# Shaping a minibinder against a tRNA methyltransferase

The target is tRNA (adenine(22)-N(1))-methyltransferase.

Target sequence: MHGVARHNRAPIRPKAPDVRGEKGPQLNEQTLSMRLERVAAHVPAGARLADIGSDHGYLPVALLRRGAITAAVAGEVALTPFHAANRTVRENGLAPQISVRLADGLAAIEPGDGITAVSLCGMGGETIRDILDSGKACLSGEERLILQPNGGEQPLRQWLMDNGYRILCEEVLRENRFDYEIIVAERAGPVIYTAEELYFGPLQMQARSPAFLSKWQRKLRQKHKTLSQFAGAQRAVPEEKLQGLAREVRWINQLLA

Starting binder: MDDIDYDRDELTPALAERAKEMLRNGYTARDFLEEYGLDSDDGIDMLAAAFINDDEIYDRLQR

A model of the two together, with the target as the first chain:
Amino acid sequence: MHGVARHNRAPIRPKAPDVRGEKGPQLNEQTLSMRLERVAAHVPAGARLADIGSDHGYLPVALLRRGAITAAVAGEVALTPFHAANRTVRENGLAPQISVRLADGLAAIEPGDGITAVSLCGMGGETIRDILDSGKACLSGEERLILQPNGGEQPLRQWLMDNGYRILCEEVLRENRFDYEIIVAERAGPVIYTAEELYFGPLQMQARSPAFLSKWQRKLRQKHKTLSQFAGAQRAVPEEKLQGLAREVRWINQLLA
Amino acid sequence: MDDIDYDRDELTPALAERAKEMLRNGYTARDFLEEYGLDSDDGIDMLAAAFINDDEIYDRLQR
Repeated sequence: MHGVARHNRAPIRPKAPDVRGEKGPQLNEQTLSMRLERVAAHVPAGARLADIGSDHGYLPVALLRRGAITAAVAGEVALTPFHAANRTVRENGLAPQISVRLADGLAAIEPGDGITAVSLCGMGGETIRDILDSGKACLSGEERLILQPNGGEQPLRQWLMDNGYRILCEEVLRENRFDYEIIVAERAGPVIYTAEELYFGPLQMQARSPAFLSKWQRKLRQKHKTLSQFAGAQRAVPEEKLQGLAREVRWINQLLA
Repeated sequence: MDDIDYDRDELTPALAERAKEMLRNGYTARDFLEEYGLDSDDGIDMLAAAFINDDEIYDRLQR
């Protein structure tokens, strides 16, 4: 139970926890989760990768072992994951090729690193957006962004549009009873997406994969449950919240029709 | 590791109790959602709905 109790402060940018409620195989640099395998597939061959919030360092180590990338930076904001990533790197003999750095977000990237791809995985989309926004001076603008948000895709897509990043690829996959999205983007100058494209994903809406449609069927059911709970409440729910949920339900119904 | 068995699309009773504990100790709803890898959009609404009639916890959700 212990381990996250903080008496005087909220934790700053906590990492997404490991969801060990499932009885799946042990995950490591040799056996990546399916979501990390899909992330890995979008890293360009020969890249120099910055993996921010790398946790145990499994992604950059796996990619180096496969010969898919040439170098990496693994950025960690907290000491425990920093030491875990260092241990993984050392156990695989990859310290000359992987720099593990204790830094906040994109500040892990240093001049001369030559980073060509940045991965940000396992965090809420607003957290990824904040990391990108606060650290955008650390980016040349030529990097591929490979993003795996845990919800909050709309504000993340909004940031991409506002900063001239074109969405090149989008995926939905279901793993361990959760729908994961992957968004791949590169800077391309001014881009325009509609409100619905920001909400659902511009390429997701075109592809309409079975996984995408199943995700939105589940989300529709959850939104109806939430609305039912609010309707039964004695407390007044802000009108703005109810209108937003109603709009989302209308959009999802139109999508699934 | 915690013994909580959870679906990441769902606020189970065990997760709800953990959320109350974290909120009482000064953590935010977003801190909880990030810790357990829950959907940051649906999660905020699920917490609000789950605790809509619990004045203490609902007020803590407002920060």

Every structure and effect described here comes from a computer prediction of the complex, not from measurement.

## 1. Positions 8 and 48

Swapping arginine 8 to valine and alanine 48 to arginine is predicted to give a poorer binder, so the starting design remains the parent sequence. Val8, in a binder loop, still touches target Phe178 but gives up arginine's packing and hydrogen bond with Tyr180. Arg48 rests on target Phe230 as alanine did, adding bulk and charge without a new partner. Either swap could be responsible.

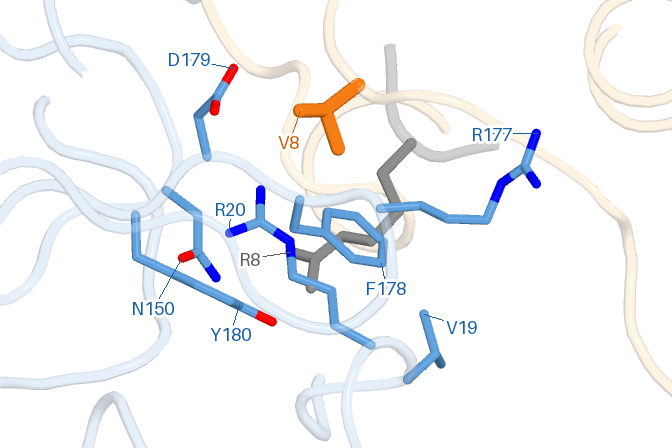
Arginine 8 (gray) to valine (orange), with target residues including Phe178 and Tyr180 in blue. In every panel, a dashed line is a polar contact in that particular model; the text goes by what most predictions agree on, which may be fewer bonds.

## 2. Positions 1 and 5

With methionine 1 to isoleucine and aspartate 5 to glutamine, modelled binding holds steady, and neither swap is kept. Position 1 has no lasting contact either way. Neutral Gln5 loses the salt bridge to target Arg177, but the binder shifts and its Asp7 takes over that pairing, which may compensate.

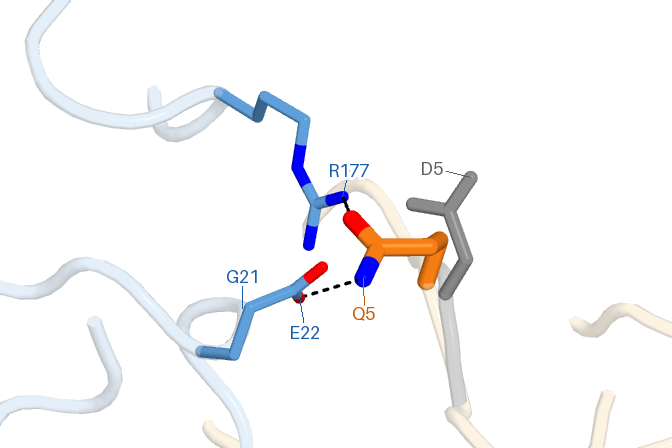
Aspartate 5 to glutamine near target Gly21 and Arg177, with the old binder overlaid on the new pose.

## 3. Positions 26 and 31

Changing glycine 26 to alanine and aspartate 31 to glutamate is neutral for predicted binding. Ala26 gains packing and a backbone hydrogen bond with target Arg9, while Glu31 loses a glancing contact with target Ala10. New contacts need not mean improvement, and the parent sequence stays.

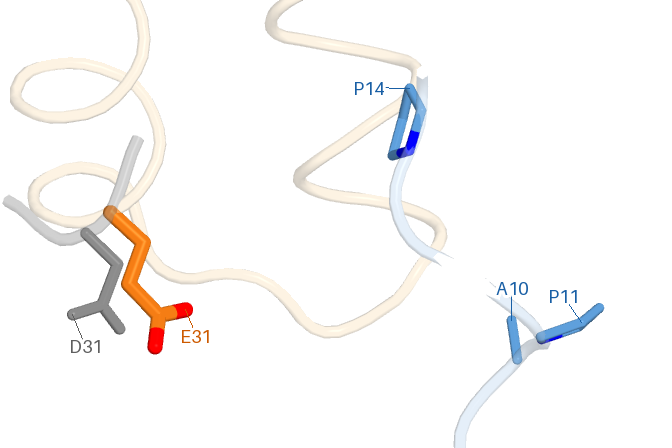
Aspartate 31 to glutamate near target Ala10, Pro11 and Pro14.

## 4. Positions 2 and 21

Aspartate 2 to valine with glutamate 21 to lysine has no clear computed effect and is set aside. Val2 only brushes target Gly21. Binder position 21, in helix 1, has no stable partner with either charge, which probably explains why the reversal is tolerated.

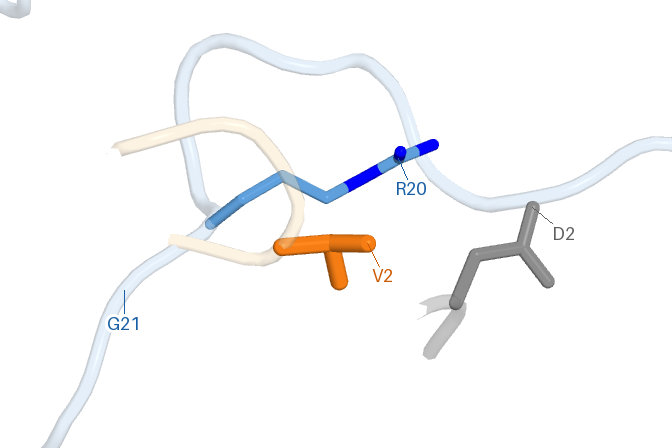
Aspartate 2 to valine near target Arg20 and Gly21, with the old binder overlaid on the new pose.

## 5. Positions 27 and 34

This mutant carries tyrosine 27 to phenylalanine and glutamate 34 to asparagine, and its predicted binding is on par with the parent sequence, which is retained. Phe27 settles against target Pro11, which tyrosine only grazed. The shorter Asn34, in helix 2, keeps a hydrogen bond to the target's Gly124 backbone but loses Met123 and Thr127. The gains and losses may cancel.

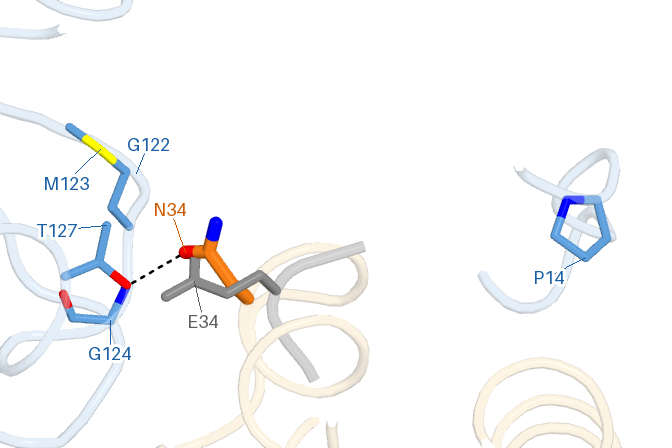
Glutamate 34 to asparagine beside target Met123, Gly124 and Thr127.

## 6. Positions 46 and 53

Compared with the parent sequence, the binder carrying methionine 46 to glutamine and asparagine 53 to aspartate gains predicted affinity. Both swaps are carried forward.

Where Asn53 only skimmed a target loop, Asp53 lies against Ala233 and Gln234 and hydrogen-bonds to the backbone of Gln234 and Arg235. A carboxylate is a good acceptor for backbone NH groups. Gln46 touches target Gln222 more lightly than methionine did, so Asp53 seems the likelier contributor, although the swaps are not separated and the whole binder moves.

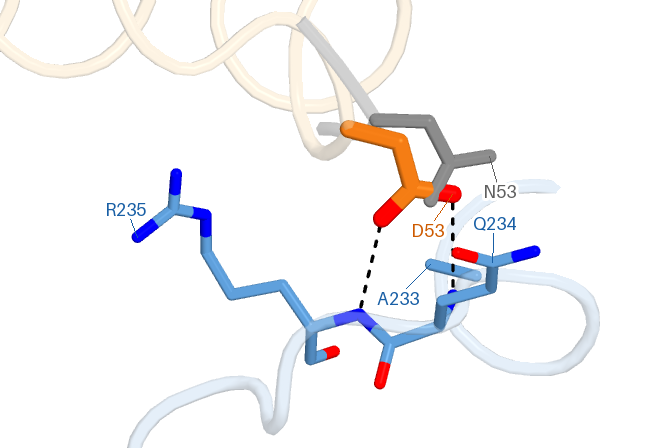
Asparagine 53 to aspartate beside target Ala233, Gln234 and Arg235.

## 7. Positions 31, 42, 45 and 59

Together, aspartate 31 to glutamate, aspartate 42 to glutamate, aspartate 45 to serine and aspartate 59 to tyrosine are predicted to leave a far poorer binder, and are discarded. The mutant cannot be placed reliably, so we reason from the parent sequence. There, Asp42 pairs with target Lys219 and Lys223, and Asp45 with target Lys241, while positions 31 and 59 lack steady partners. Disturbing those helix 3 salt bridges is a plausible cause.

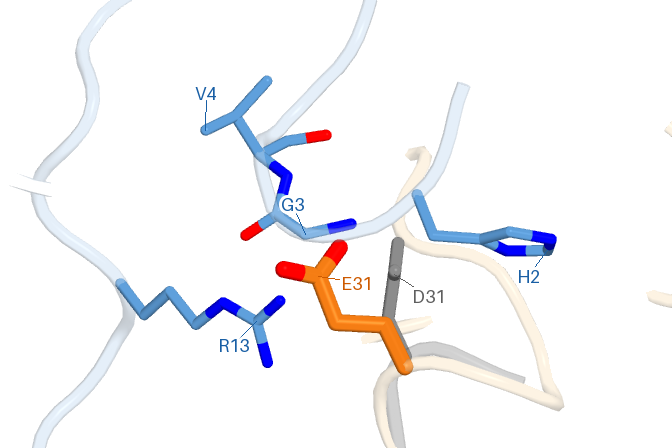
Aspartate 31 to glutamate near target His2 and Arg13, with the mutant overlaid on the earlier pose.

## 8. Positions 8, 31, 34 and 49

With arginine 8 to lysine, aspartate 31 to glutamate, glutamate 34 to glutamine and alanine 49 to leucine, modelled binding drops, and the parent sequence stays. Lys8 preserves the charge but loses hydrogen bonds to target Asn176 and Tyr180. Glu31 gains a salt bridge to target Arg9, and Gln34 still bonds to target Thr127. The larger Leu49 adds contact with target Thr226, yet nearby binder Asp53 loses part of its hold, perhaps because of crowding.

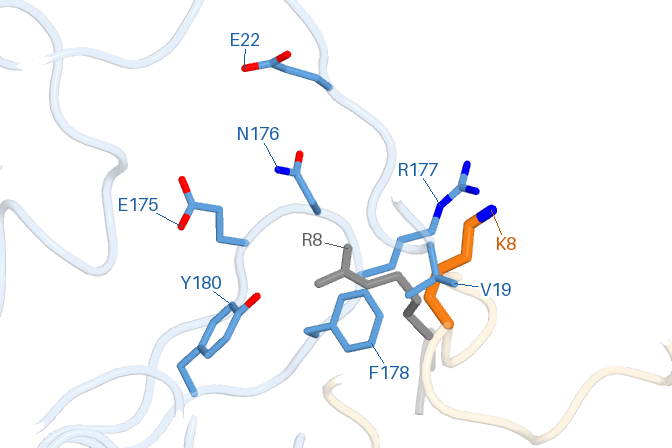
Arginine 8 to lysine among target Asn176, Arg177, Phe178 and Tyr180.

## 9. Positions 9 and 48

Aspartate 9 to threonine with alanine 48 to arginine is strongly unfavorable for predicted binding and is not kept. No dependable pose emerges. In the parent sequence, Asp9 contacts target Phe178 and Gln222, and Ala48 sits on target Phe230. Arg48 has now appeared in two losing mutants and may suit this basic surface poorly, but neither mutant isolates it.

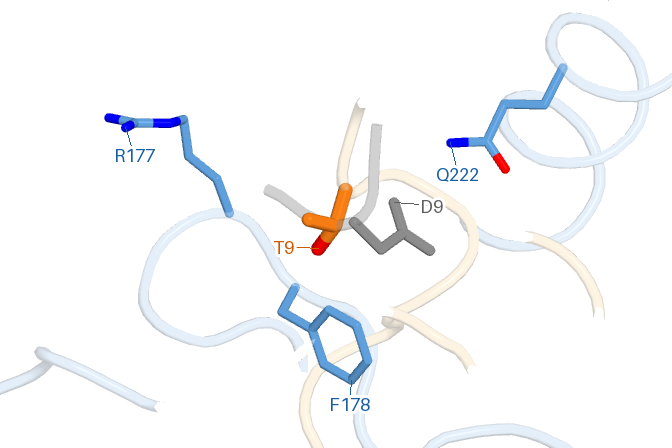
Aspartate 9 to threonine near target Phe178 and Gln222, with the mutant overlaid on the earlier pose.

## 10. Positions 31 and 58

Aspartate 31 to arginine with tyrosine 58 to tryptophan makes no clear difference to computed binding, so the parent sequence stands. Arg31 merely grazes target Ala10. In helix 4, Trp58 lies against target Arg235 just as tyrosine did, suggesting that either aromatic face can serve there.

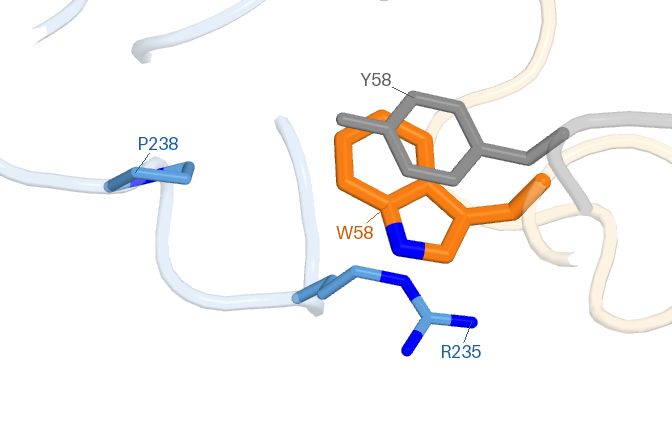
Tyrosine 58 to tryptophan beside target Arg235 and Pro238.

## 11. Positions 8 and 53

Here the swaps are arginine 8 to lysine and aspartate 53 to serine, and predicted binding is far weaker than that of the parent sequence. Both are dropped. Lys8 again lacks arginine's bonds to target Asn176 and Tyr180. Short, neutral Ser53 lets go of the target's Ala233–Arg235 loop, and the binder shifts. This supports a role for Asp53, though Lys8 may share the blame.

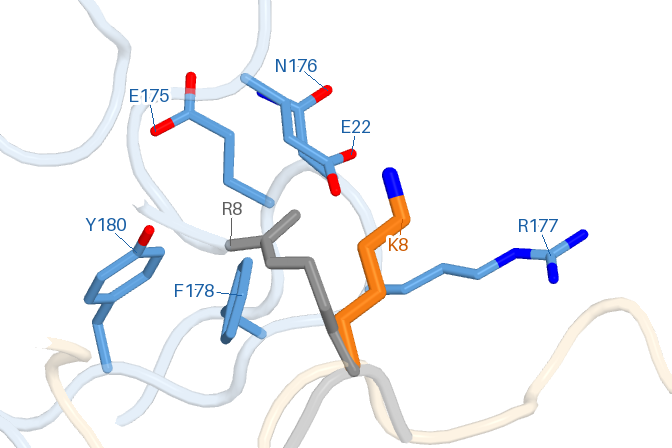
Arginine 8 to lysine near target Glu22, Asn176, Arg177 and Phe178.

## 12. Positions 8 and 35

Relative to the parent sequence, the binder with arginine 8 to proline and glutamate 35 to alanine shows a gain in predicted affinity, and both swaps are adopted. Pro8 forfeits arginine's hydrogen bonds but still nestles against target Arg177 and Phe178, so those bonds are evidently dispensable. Ala35 trades a salt bridge with target Arg13 for packing against Ala16 and Pro17 and a backbone hydrogen bond with Val19.

The binder repositions, pairing its Asp5 with target Arg177 and its Asp9 with target Arg174. Proline may help by stiffening the loop, which valine and lysine would not do, but its effect cannot be separated from that of Ala35.

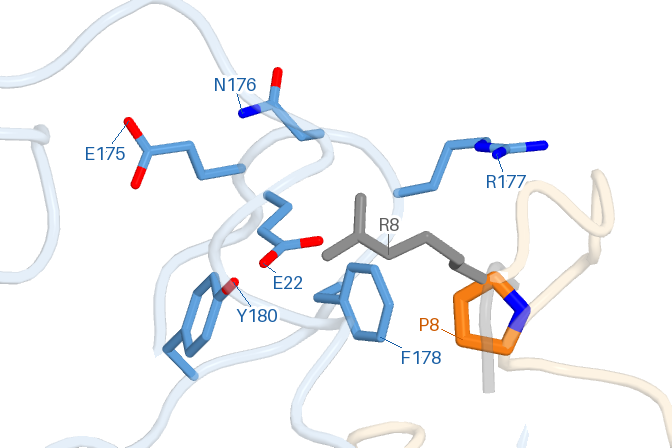
Arginine 8 to proline beside target Arg177, Phe178 and Tyr180.

## 13. Positions 5, 27, 39 and 58

Aspartate 5 to alanine, tyrosine 27 to isoleucine, aspartate 39 to tyrosine and tyrosine 58 to phenylalanine are together expected to make a poorer binder, and none is kept. Ala5 and Tyr39 lose salt bridges to target Arg177 and Lys219, respectively, although Tyr39 finds a hydrogen bond to target Glu126. Ile27 keeps target Pro14 but loses Lys15 and Ala16, while Phe58 stays on target Arg235. Lost charge pairing and lost packing could both contribute.

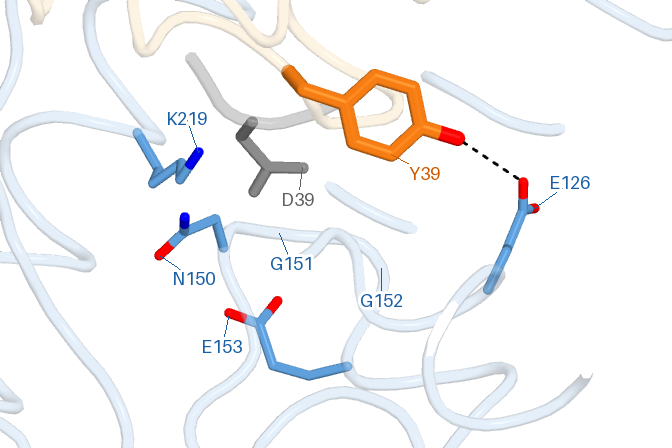
Aspartate 39 to tyrosine near target Glu126, Gly151, Gly152 and Lys219.

## 14. Positions 10, 31, 45 and 58

With glutamate 10 to lysine, aspartate 31 to glutamine, aspartate 45 to tyrosine and tyrosine 58 to glutamine, modelled binding falls sharply. The mutant has no trustworthy pose and is discarded. In the parent sequence, these acids pair with target Lys225, Arg13 and Lys241, respectively, and Tyr58 leans on target Arg235. Removing so many partners of basic residues probably undermines the fit.

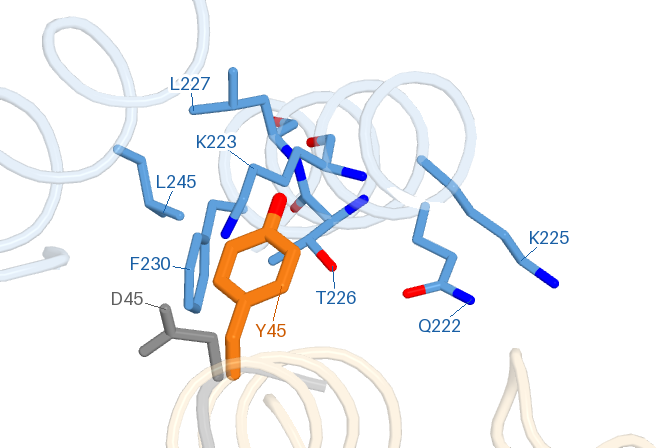
Aspartate 45 to tyrosine near target Thr226, Phe230 and Leu245, with the mutant overlaid on the earlier pose.

## 15. Positions 40, 41, 55 and 57

The combination of serine 40 to isoleucine, aspartate 41 to glutamine, aspartate 55 to proline and isoleucine 57 to leucine is favorable for predicted binding and becomes the parent sequence. Ile40 replaces a hydrogen bond to target Glu126 with packing, and Pro55 does likewise with a salt bridge to target Arg235. Positions 41 and 57 have no persistent contact before or after.

Along helix 3, binder Asp45, Gln46 and Ala48 gain packing, although binder Asp39 loses its bridge to target Lys219. The helix may simply sit better, but no single swap can be credited.

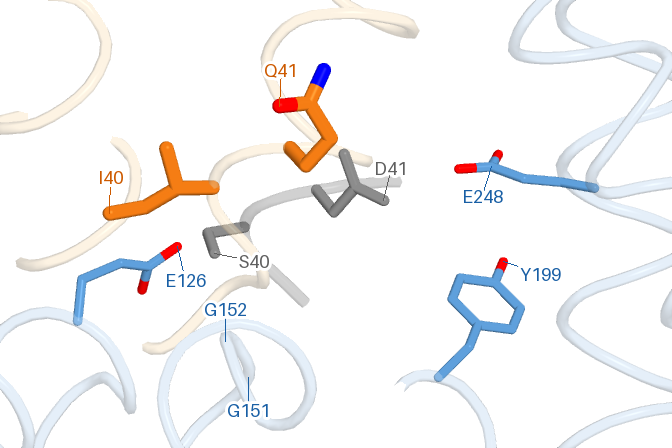
Aspartate 41 to glutamine and serine 40 to isoleucine near target Glu126, Gly152 and Glu248.

## 16. Positions 21 and 39

Glutamate 21 to aspartate with aspartate 39 to proline has a strongly unfavorable computed effect and is rejected. Binder position 21 still has no partner. Pro39 keeps contact with target Gly151 but loses the hydrogen bond to the Gly152 backbone. The contacts alone hardly explain so large a loss. Aspartate often caps the start of a helix, so proline might also disturb the entry into helix 3.

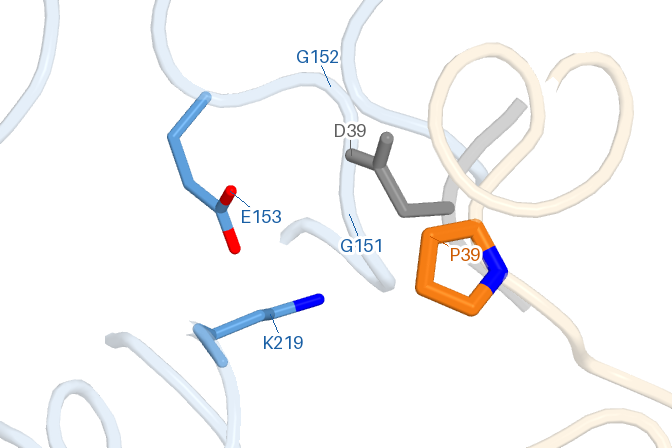
Aspartate 39 to proline beside target Gly151, Gly152, Glu153 and Lys219.

## 17. Positions 2, 9, 27 and 49

This mutant combines aspartate 2 to leucine, aspartate 9 to tyrosine, tyrosine 27 to tryptophan and alanine 49 to arginine, and its predicted binding is far weaker than that of the parent sequence. It cannot be positioned with confidence and is not kept. Tyrosine cannot reproduce the salt bridges from Asp9 to target Arg174 and Arg218, and arginine may not fit where Ala49 meets target Gln229 and Phe230. Tyr27 had touched target Pro14 and Asp2 had no partner, so those swaps seem less suspect.

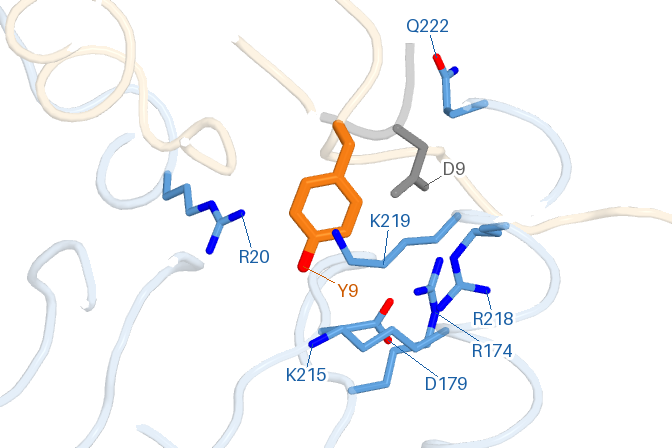
Aspartate 9 to tyrosine near target Arg174, Arg218 and Gln222.

## What the predictions favor

The best design is mutant 15, which also carries the swaps from mutants 6 and 12. It is predicted to bind far better than the starting binder, with a confidently modelled interface.

Final binder: MDDIDYDPDELTPALAERAKEMLRNGYTARDFLEAYGLDIQDGIDQLAAAFIDDPELYDRLQR

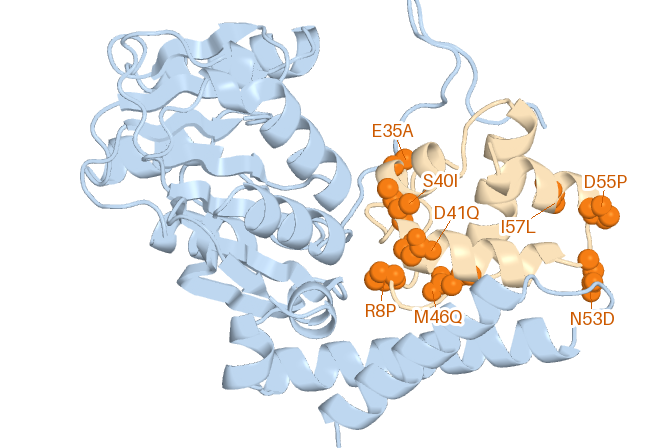
The final complex, with the target pale blue, the binder pale orange and side chains that differ from the start as orange spheres.

The predictions favor acids placed opposite the target's basic residues. Binder Asp5 meets Lys23 and Arg177, Asp9 meets Arg174 and Arg218, Glu10 meets Lys225, Asp42 meets Lys219 and Lys223, and Asp45 meets Lys241. They also favor aspartate at binder positions 39 and 53, where it bonds to the backbone of target loops. Not every acid is needed, since those at 35, 41 and 55 disappear in improved mutants.

For packing, the favored binder has Pro8 against target Arg177 and Phe178, Ala35 against Ala16, Ile40 against Glu126, and small side chains at 48 and 49 against Phe230. Binder Pro55 and an aromatic ring at 58 suit target Arg235.

The predictions argue against bulky or positive residues at binder positions 48 and 49, lysine at 8, and removal of the aspartates at 9, 39, 45 and 53. Because every mutant combines swaps, each of these preferences remains an inference.